# A minibinder for NsrR, side chain by side chain

Our target is the bacterial HTH-type transcriptional repressor NsrR.

Target sequence: MYLNRSTDISLRILMLGATRDDLLTIDELAESLVVPRHHLAKVVQRLQHLGLLETVRGRRGGVRLAATAQTASIGGIVRELEGGTEVVDCDGDPICPVSRGCLLRGALRRAQEAFYASLDPLTVGDLTAPPARQVLLSLGRR

Starting minibinder: MLKFLSPEELIEELDDLLNEVILPFIAGEPVSEESDRETEEVLEAAENYGPEDFSSEEEYREFMKLREELREMRKMVEEERAAQ

Every structure and outcome here is a computer prediction, not a laboratory measurement.

## The binder's first and third helices

We begin with binder isoleucine 26 to asparagine, and the predicted effect on binding, judged against the starting design, is a large reduction. This isoleucine, on the first helix, rests against the target's Ala41, Val44, Thr55 and its own Ile26. With asparagine, the binder cannot be reliably placed. A polar amide probably suits that mostly nonpolar patch poorly. The starting design remains the current lead.

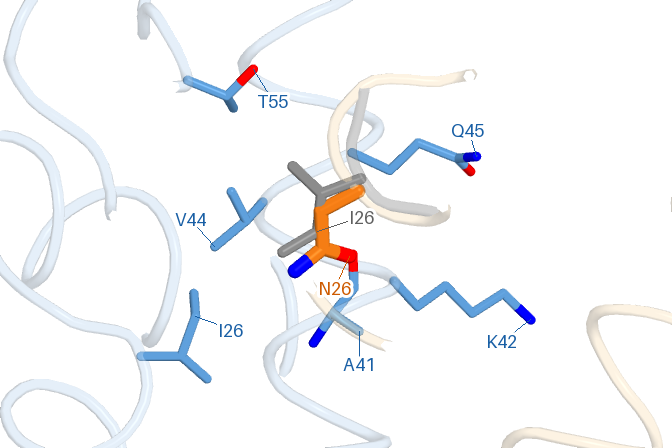
Isoleucine 26 to asparagine, overlaid on the earlier pose near target Ile26, Ala41, Val44 and Thr55, with the old side chain gray, the new one orange and target residues blue. In every panel, a dashed line is a polar contact in that particular model; a bond that most other predictions lack is treated as absent in the text.

Next we evaluate proline 24 to methionine with methionine 76 to phenylalanine, which together neither help nor hurt predicted binding. On the third helix, the ring lies against target His38 and Lys42, as methionine did, while position 24 loosens its contact with target Arg57. Elsewhere, new contacts with target Arg59 may offset those lost with target Arg37. Neither mutation is kept.

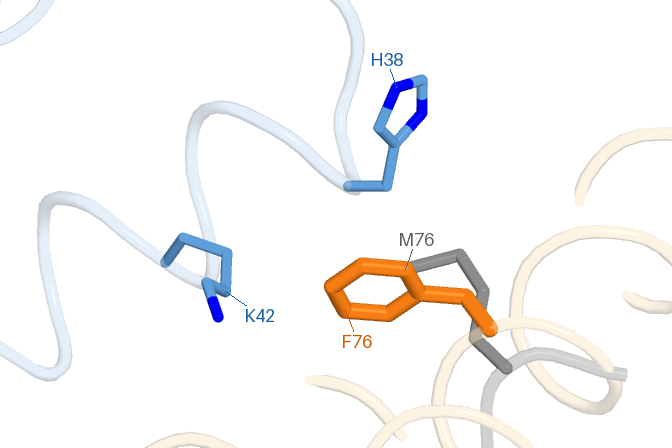
Methionine 76 to phenylalanine beside target His38 and Lys42, with the old binder overlaid on the new pose.

With glutamate 29 to aspartate in place, the target is predicted to be engaged about as well as by the current lead. This loop residue forms a salt bridge with target Arg57 either way, so the shorter acid apparently still reaches. We keep glutamate.

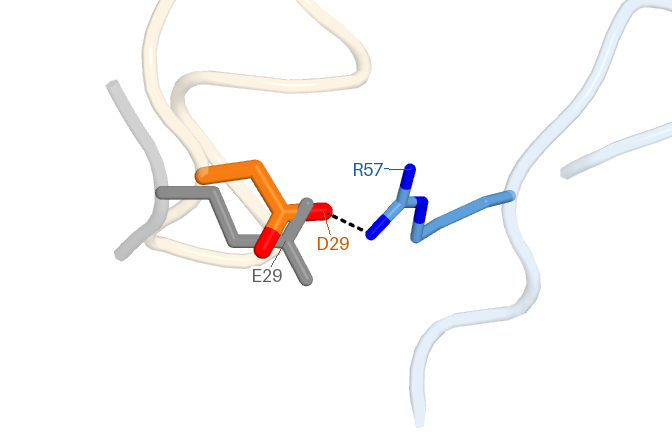
Glutamate 29 to aspartate beside target Arg57.

If I had to sum up the prediction for isoleucine 26 to methionine plus glutamate 69 to tryptophan, it'd be much worse. No dependable pose emerges. One mutation puts a longer chain into the nonpolar patch; the other removes a third-helix acid that pairs with target Arg37 and hydrogen-bonds to its backbone. Either could be responsible.

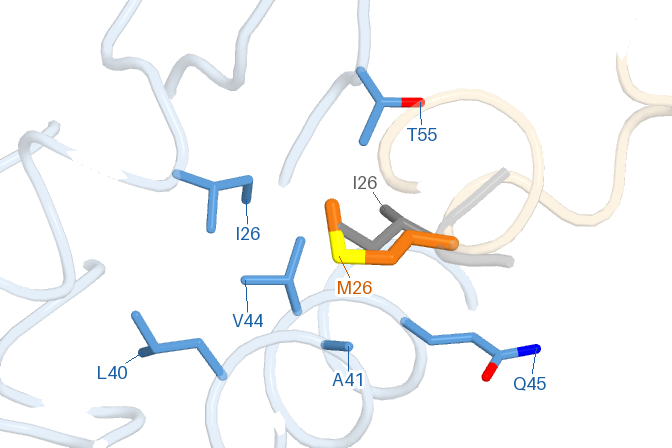
Isoleucine 26 to methionine among target Ile26, Ala41, Val44 and Thr55.

Per the model, binding after methionine 73 to serine moves downward from the current lead. Methionine reaches from the third helix to target His38 and Ala41, whereas serine only grazes His38. It is probably too short and polar to cover that surface.

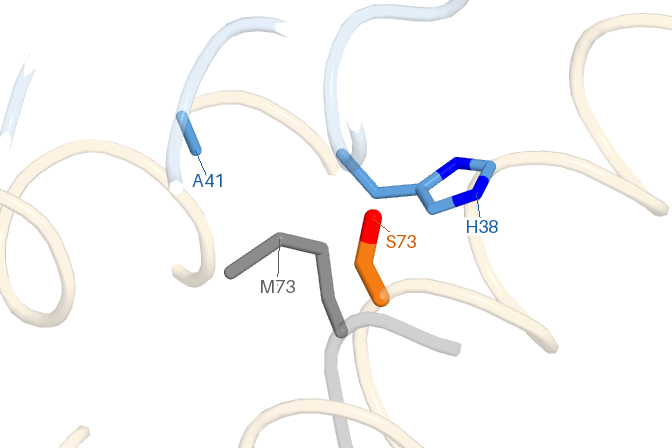
Methionine 73 to serine beside target His38 and Ala41.

Predicted affinity for the glutamate 20 to arginine variant stays about the same. Neither side chain makes a lasting target contact from this first-helix position, which may be why the charge reversal is tolerated. We don't carry it forward.

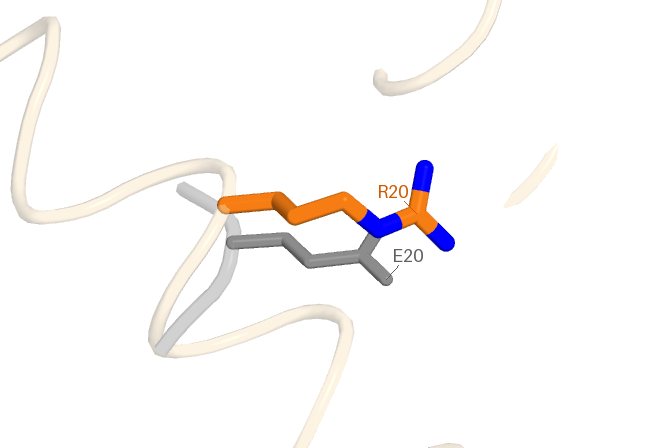
Glutamate 20 to arginine, with no target residue close enough to draw.

## Around target Ile26, Arg37 and Ala41

This trial combines methionine 1 to glycine with isoleucine 22 to valine, and the predicted effect on binding is neutral. Position 1 has no stable hold on the target in either form. On the first helix, Ile22 meets target Ile26, Arg37 and Ala41, while valine retains only the Ile26 contact. The current lead is unchanged.

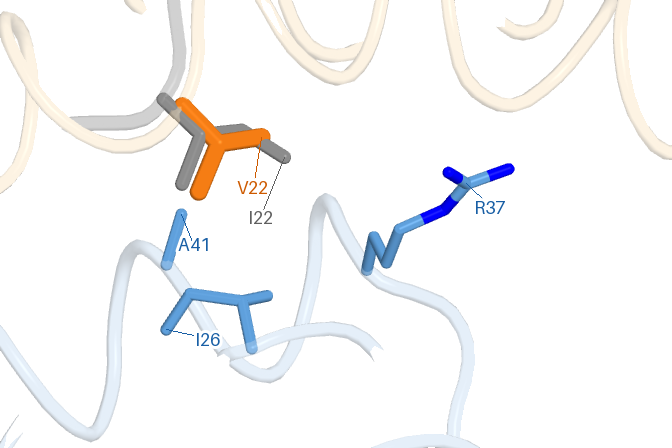
Isoleucine 22 to valine near target Ile26, Arg37 and Ala41.

Now we evaluate phenylalanine 25 to tyrosine with isoleucine 26 to glutamine, which badly hurts predicted binding. Binder Phe25 normally lies against target Ala41 and Gln45, but this variant finds no convincing pose. Both mutations add polarity, and although I can't separate them, glutamine recalls the earlier trouble with asparagine.

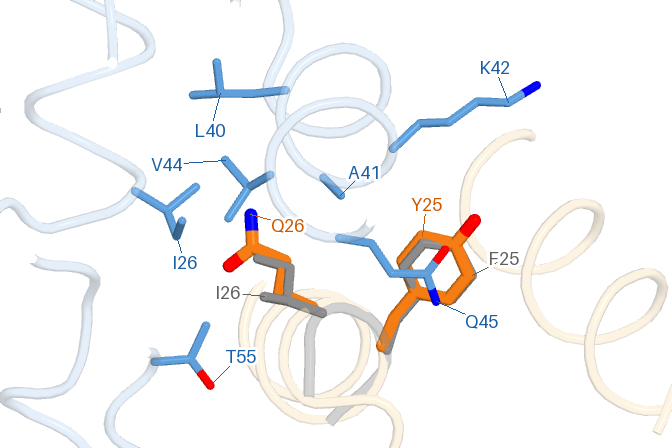
Phenylalanine 25 to tyrosine and isoleucine 26 to glutamine, overlaid on the earlier pose near target Ala41, Val44, Gln45 and Thr55.

With isoleucine 22 to aspartate in place, modelled engagement is far worse than for the current lead. You might expect nearby target Arg37 to welcome an acid, yet the binder's placement becomes uncertain. Burying a charge against target Ile26 and Ala41 probably costs too much.

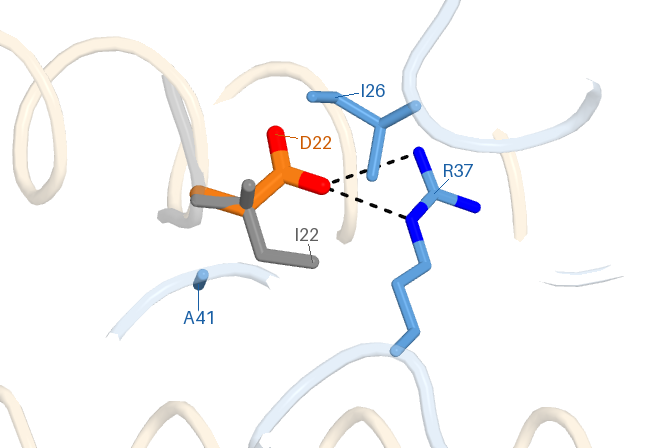
Isoleucine 22 to aspartate near target Ile26, Arg37 and Ala41.

If I had to sum up the prediction for proline 24 to leucine with methionine 73 to leucine in a word, it'd be worse. Binder Leu24 only skims target Arg57, and Leu73 skims target His38 while losing Ala41. Binder Glu80 also loses its hydrogen bond to target Gln45. I suspect methionine's reach matters, given the serine result, but this trial doesn't isolate it.

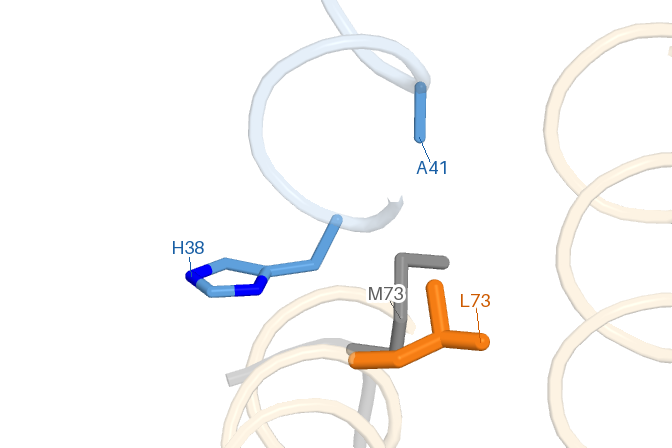
Methionine 73 to leucine beside target His38 and Ala41.

Per the model, binding after isoleucine 22 to lysine moves sharply downward, leaving no trustworthy pose. Both charges have now fared poorly where isoleucine meets target Ile26, Arg37 and Ala41, while valine was tolerated. The site seems to need a nonpolar side chain.

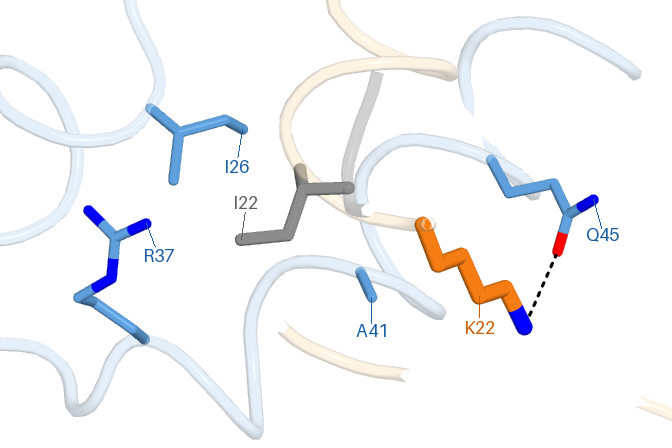
Isoleucine 22 to lysine near target Ile26, Arg37, Ala41 and Gln45.

Predicted affinity for the glutamate 69 to serine variant goes down steeply, and its pose is unresolved. Glutamate sits against target Pro36 and engages both the charge and the backbone of target Arg37. A short, neutral serine presumably cannot do both jobs.

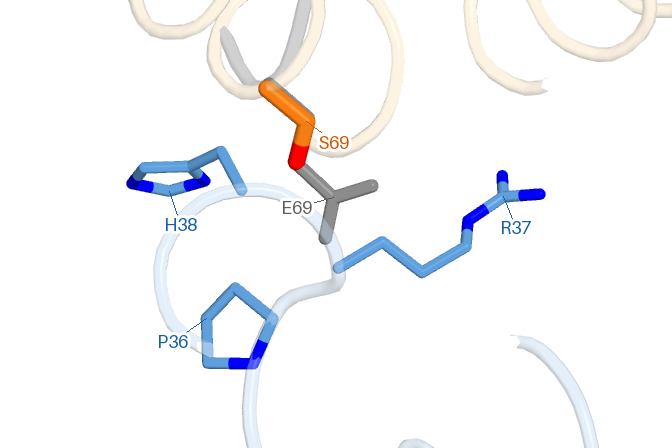
Glutamate 69 to serine, overlaid on the earlier pose beside target Pro36, Arg37 and His38.

## Between the target's helices and strands

The predicted effect of alanine 27 to phenylalanine, judged against the current lead, is a reduction in binding. Alanine, near the end of the first helix, just brushes target Gln48 and Thr55. A bulky ring may not fit there, though without a reliable pose that remains a guess.

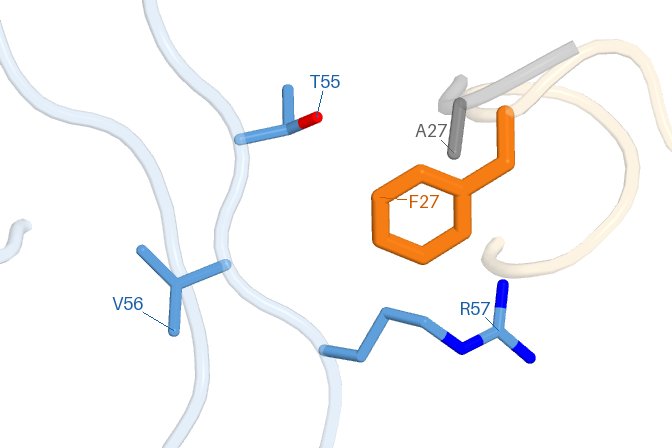
Alanine 27 to phenylalanine near target Thr55, Val56 and Arg57.

We then evaluate binder isoleucine 26 to threonine, which hurts predicted binding. Threonine holds on to target Ala41 and Val44 but loses target Ile26 and Thr55. It branches like isoleucine, which may explain why it fares less badly than asparagine, but its hydroxyl is probably unwelcome.

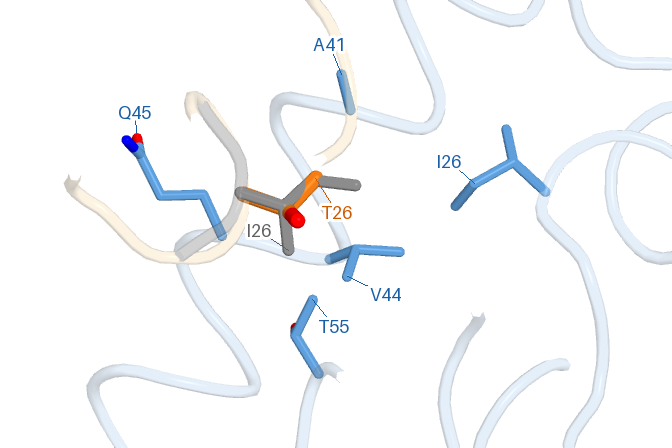
Isoleucine 26 to threonine among target Ile26, Ala41, Val44 and Thr55.

With proline 24 to alanine and isoleucine 26 to valine in place, the target is predicted to be engaged better than by the current lead. Valine leaves target Ile26, keeps Ala41, Val44 and Thr55, and adds Gln45 and Gln48. Binder Ala24 hardly reaches target Arg57. Binder Glu13, Asp16 and Leu17 pick up target Arg59, although Asn19 loses its hydrogen bond and Glu69 its salt bridge to target Arg37.

Valine offers threonine's shape without the hydroxyl, and removing proline may relax the helix. Either could contribute, and both go forward into the new current lead.

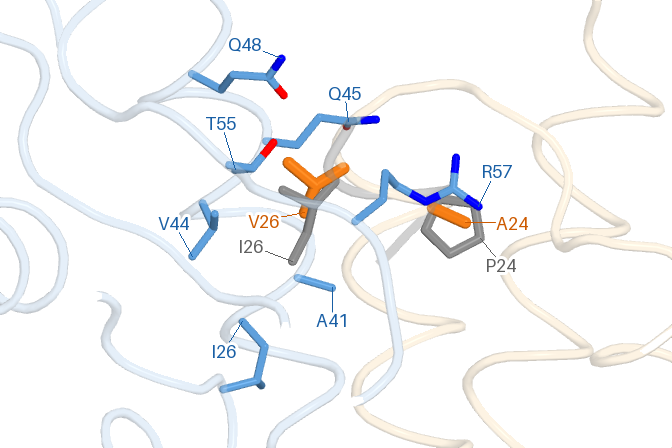
Proline 24 to alanine and isoleucine 26 to valine near target Ala41, Val44, Gln45, Gln48, Thr55 and Arg57.

On that background comes isoleucine 22 to valine, and in a word, the prediction is better. Valine stays against target Ile26 and Ala41 but releases Arg37. Binder Glu69 regains its salt bridge to that arginine while giving up hydrogen bonds to target His38, and binder Asn19 now meets target Ile26.

Remember that this mutation was neutral alongside glycine at position 1, so its value seems to depend on the surrounding sequence. It joins the current lead.

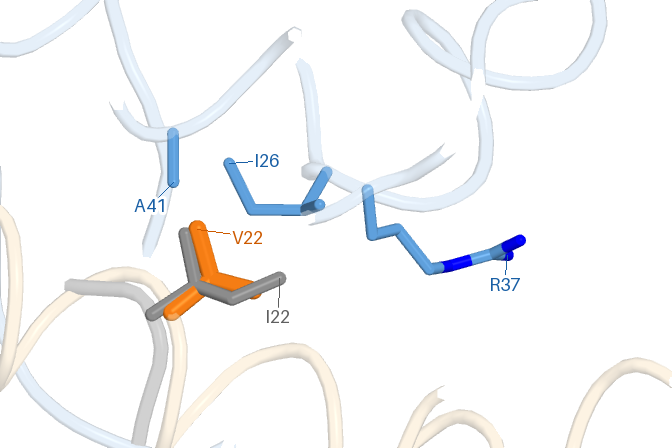
Isoleucine 22 to valine near target Ile26, Arg37 and Ala41.

## The rim of the interface and beyond

Per the model, binding after threonine 39 to serine moves upward. Neither side chain, on the binder's second helix, touches the target consistently, so the contacts don't explain the gain. The current lead takes on this mutation too.

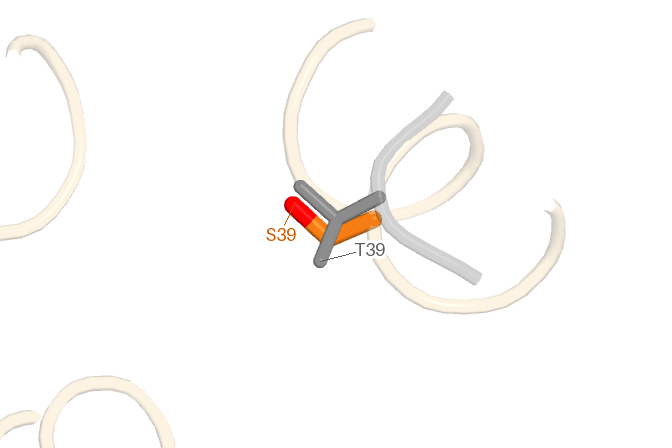
Threonine 39 to serine, with no target residue close enough to draw.

Predicted affinity for the alanine 24 to glutamate variant goes far down. Like alanine, glutamate only grazes target Arg57, and no salt bridge forms between them. Binder Glu20 gains one with target Arg59, but binder Leu17, Phe25 and Pro30 lose contacts with target Arg59, Gln45 and Arg57, respectively. Perhaps the added acid shifts how the first helix sits. Alanine stays.

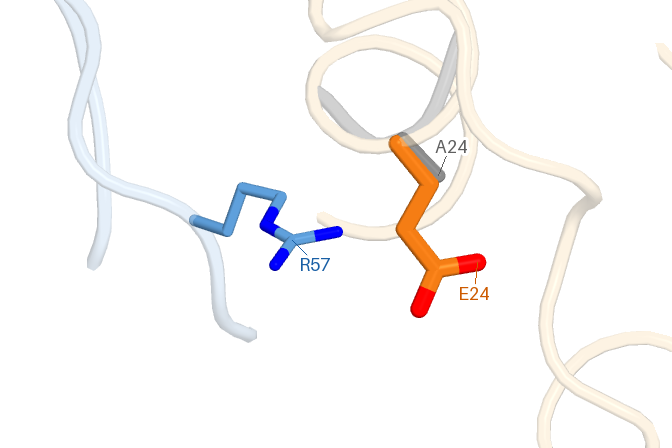
Alanine 24 to glutamate beside target Arg57.

The predicted effect of leucine 66 to alanine on binding, judged against the current lead, is neutral. This third-helix leucine makes only glancing contact with target Arg37, and alanine makes none that lasts, so there seems little to lose. We keep leucine.

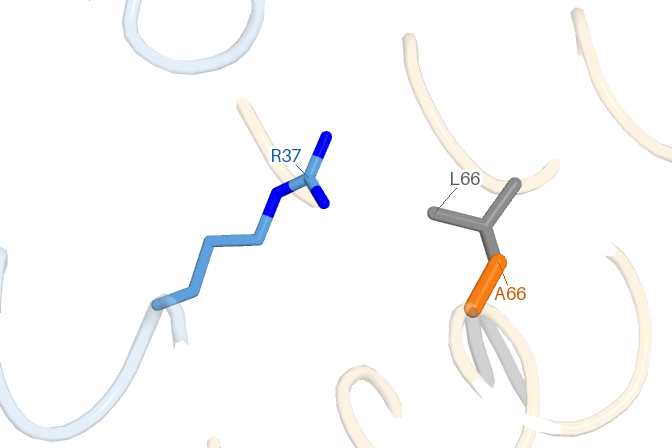
Leucine 66 to alanine near target Arg37.

## The interface as a whole

The best design carries isoleucine 22 to valine, proline 24 to alanine, isoleucine 26 to valine and threonine 39 to serine. It is predicted to bind far better than the starting design, with a confidently modelled interface.

Final sequence: MLKFLSPEELIEELDDLLNEVVLAFVAGEPVSEESDRESEEVLEAAENYGPEDFSSEEEYREFMKLREELREMRKMVEEERAAQ

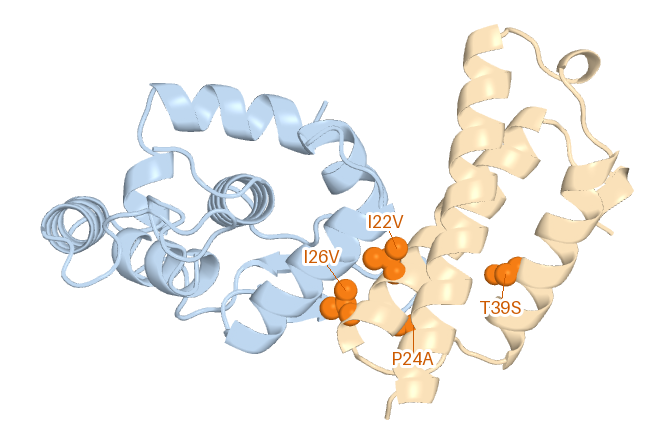
The whole final complex, with the target pale blue, the binder pale orange and side chains that differ from the start as orange spheres.

So what does NsrR want from a binder? The predictions favor a nonpolar center on the binder's first helix. Compact, branched Val22 and Val26, together with Leu23 and Phe25, cover the target around Ile26, Ala41, Val44, Gln45 and Thr55. On the third helix, they favor methionine's reach at position 73, against target His38 and Ala41. Position 76 seems to accept either methionine or phenylalanine beside target His38 and Lys42.

Around that center, the favored design offers acids to the target's arginines: Glu69 and Asp15 to Arg37, Glu20 and Glu29 to Arg57, and Glu13 and Glu38 to Arg59. Of these, Glu69 has the clearest evidence behind it. Binder Asn19 adds hydrogen bonds to the target's backbone.

On the binder, the predictions argue against either charge at position 22, polar side chains at 26, glutamate at 24, a bulky ring at 27, and cutting 69 or 73 back to serine. Above all, they favor keeping the center nonpolar and closely fitted, with acids placed where they can actually pair with an arginine.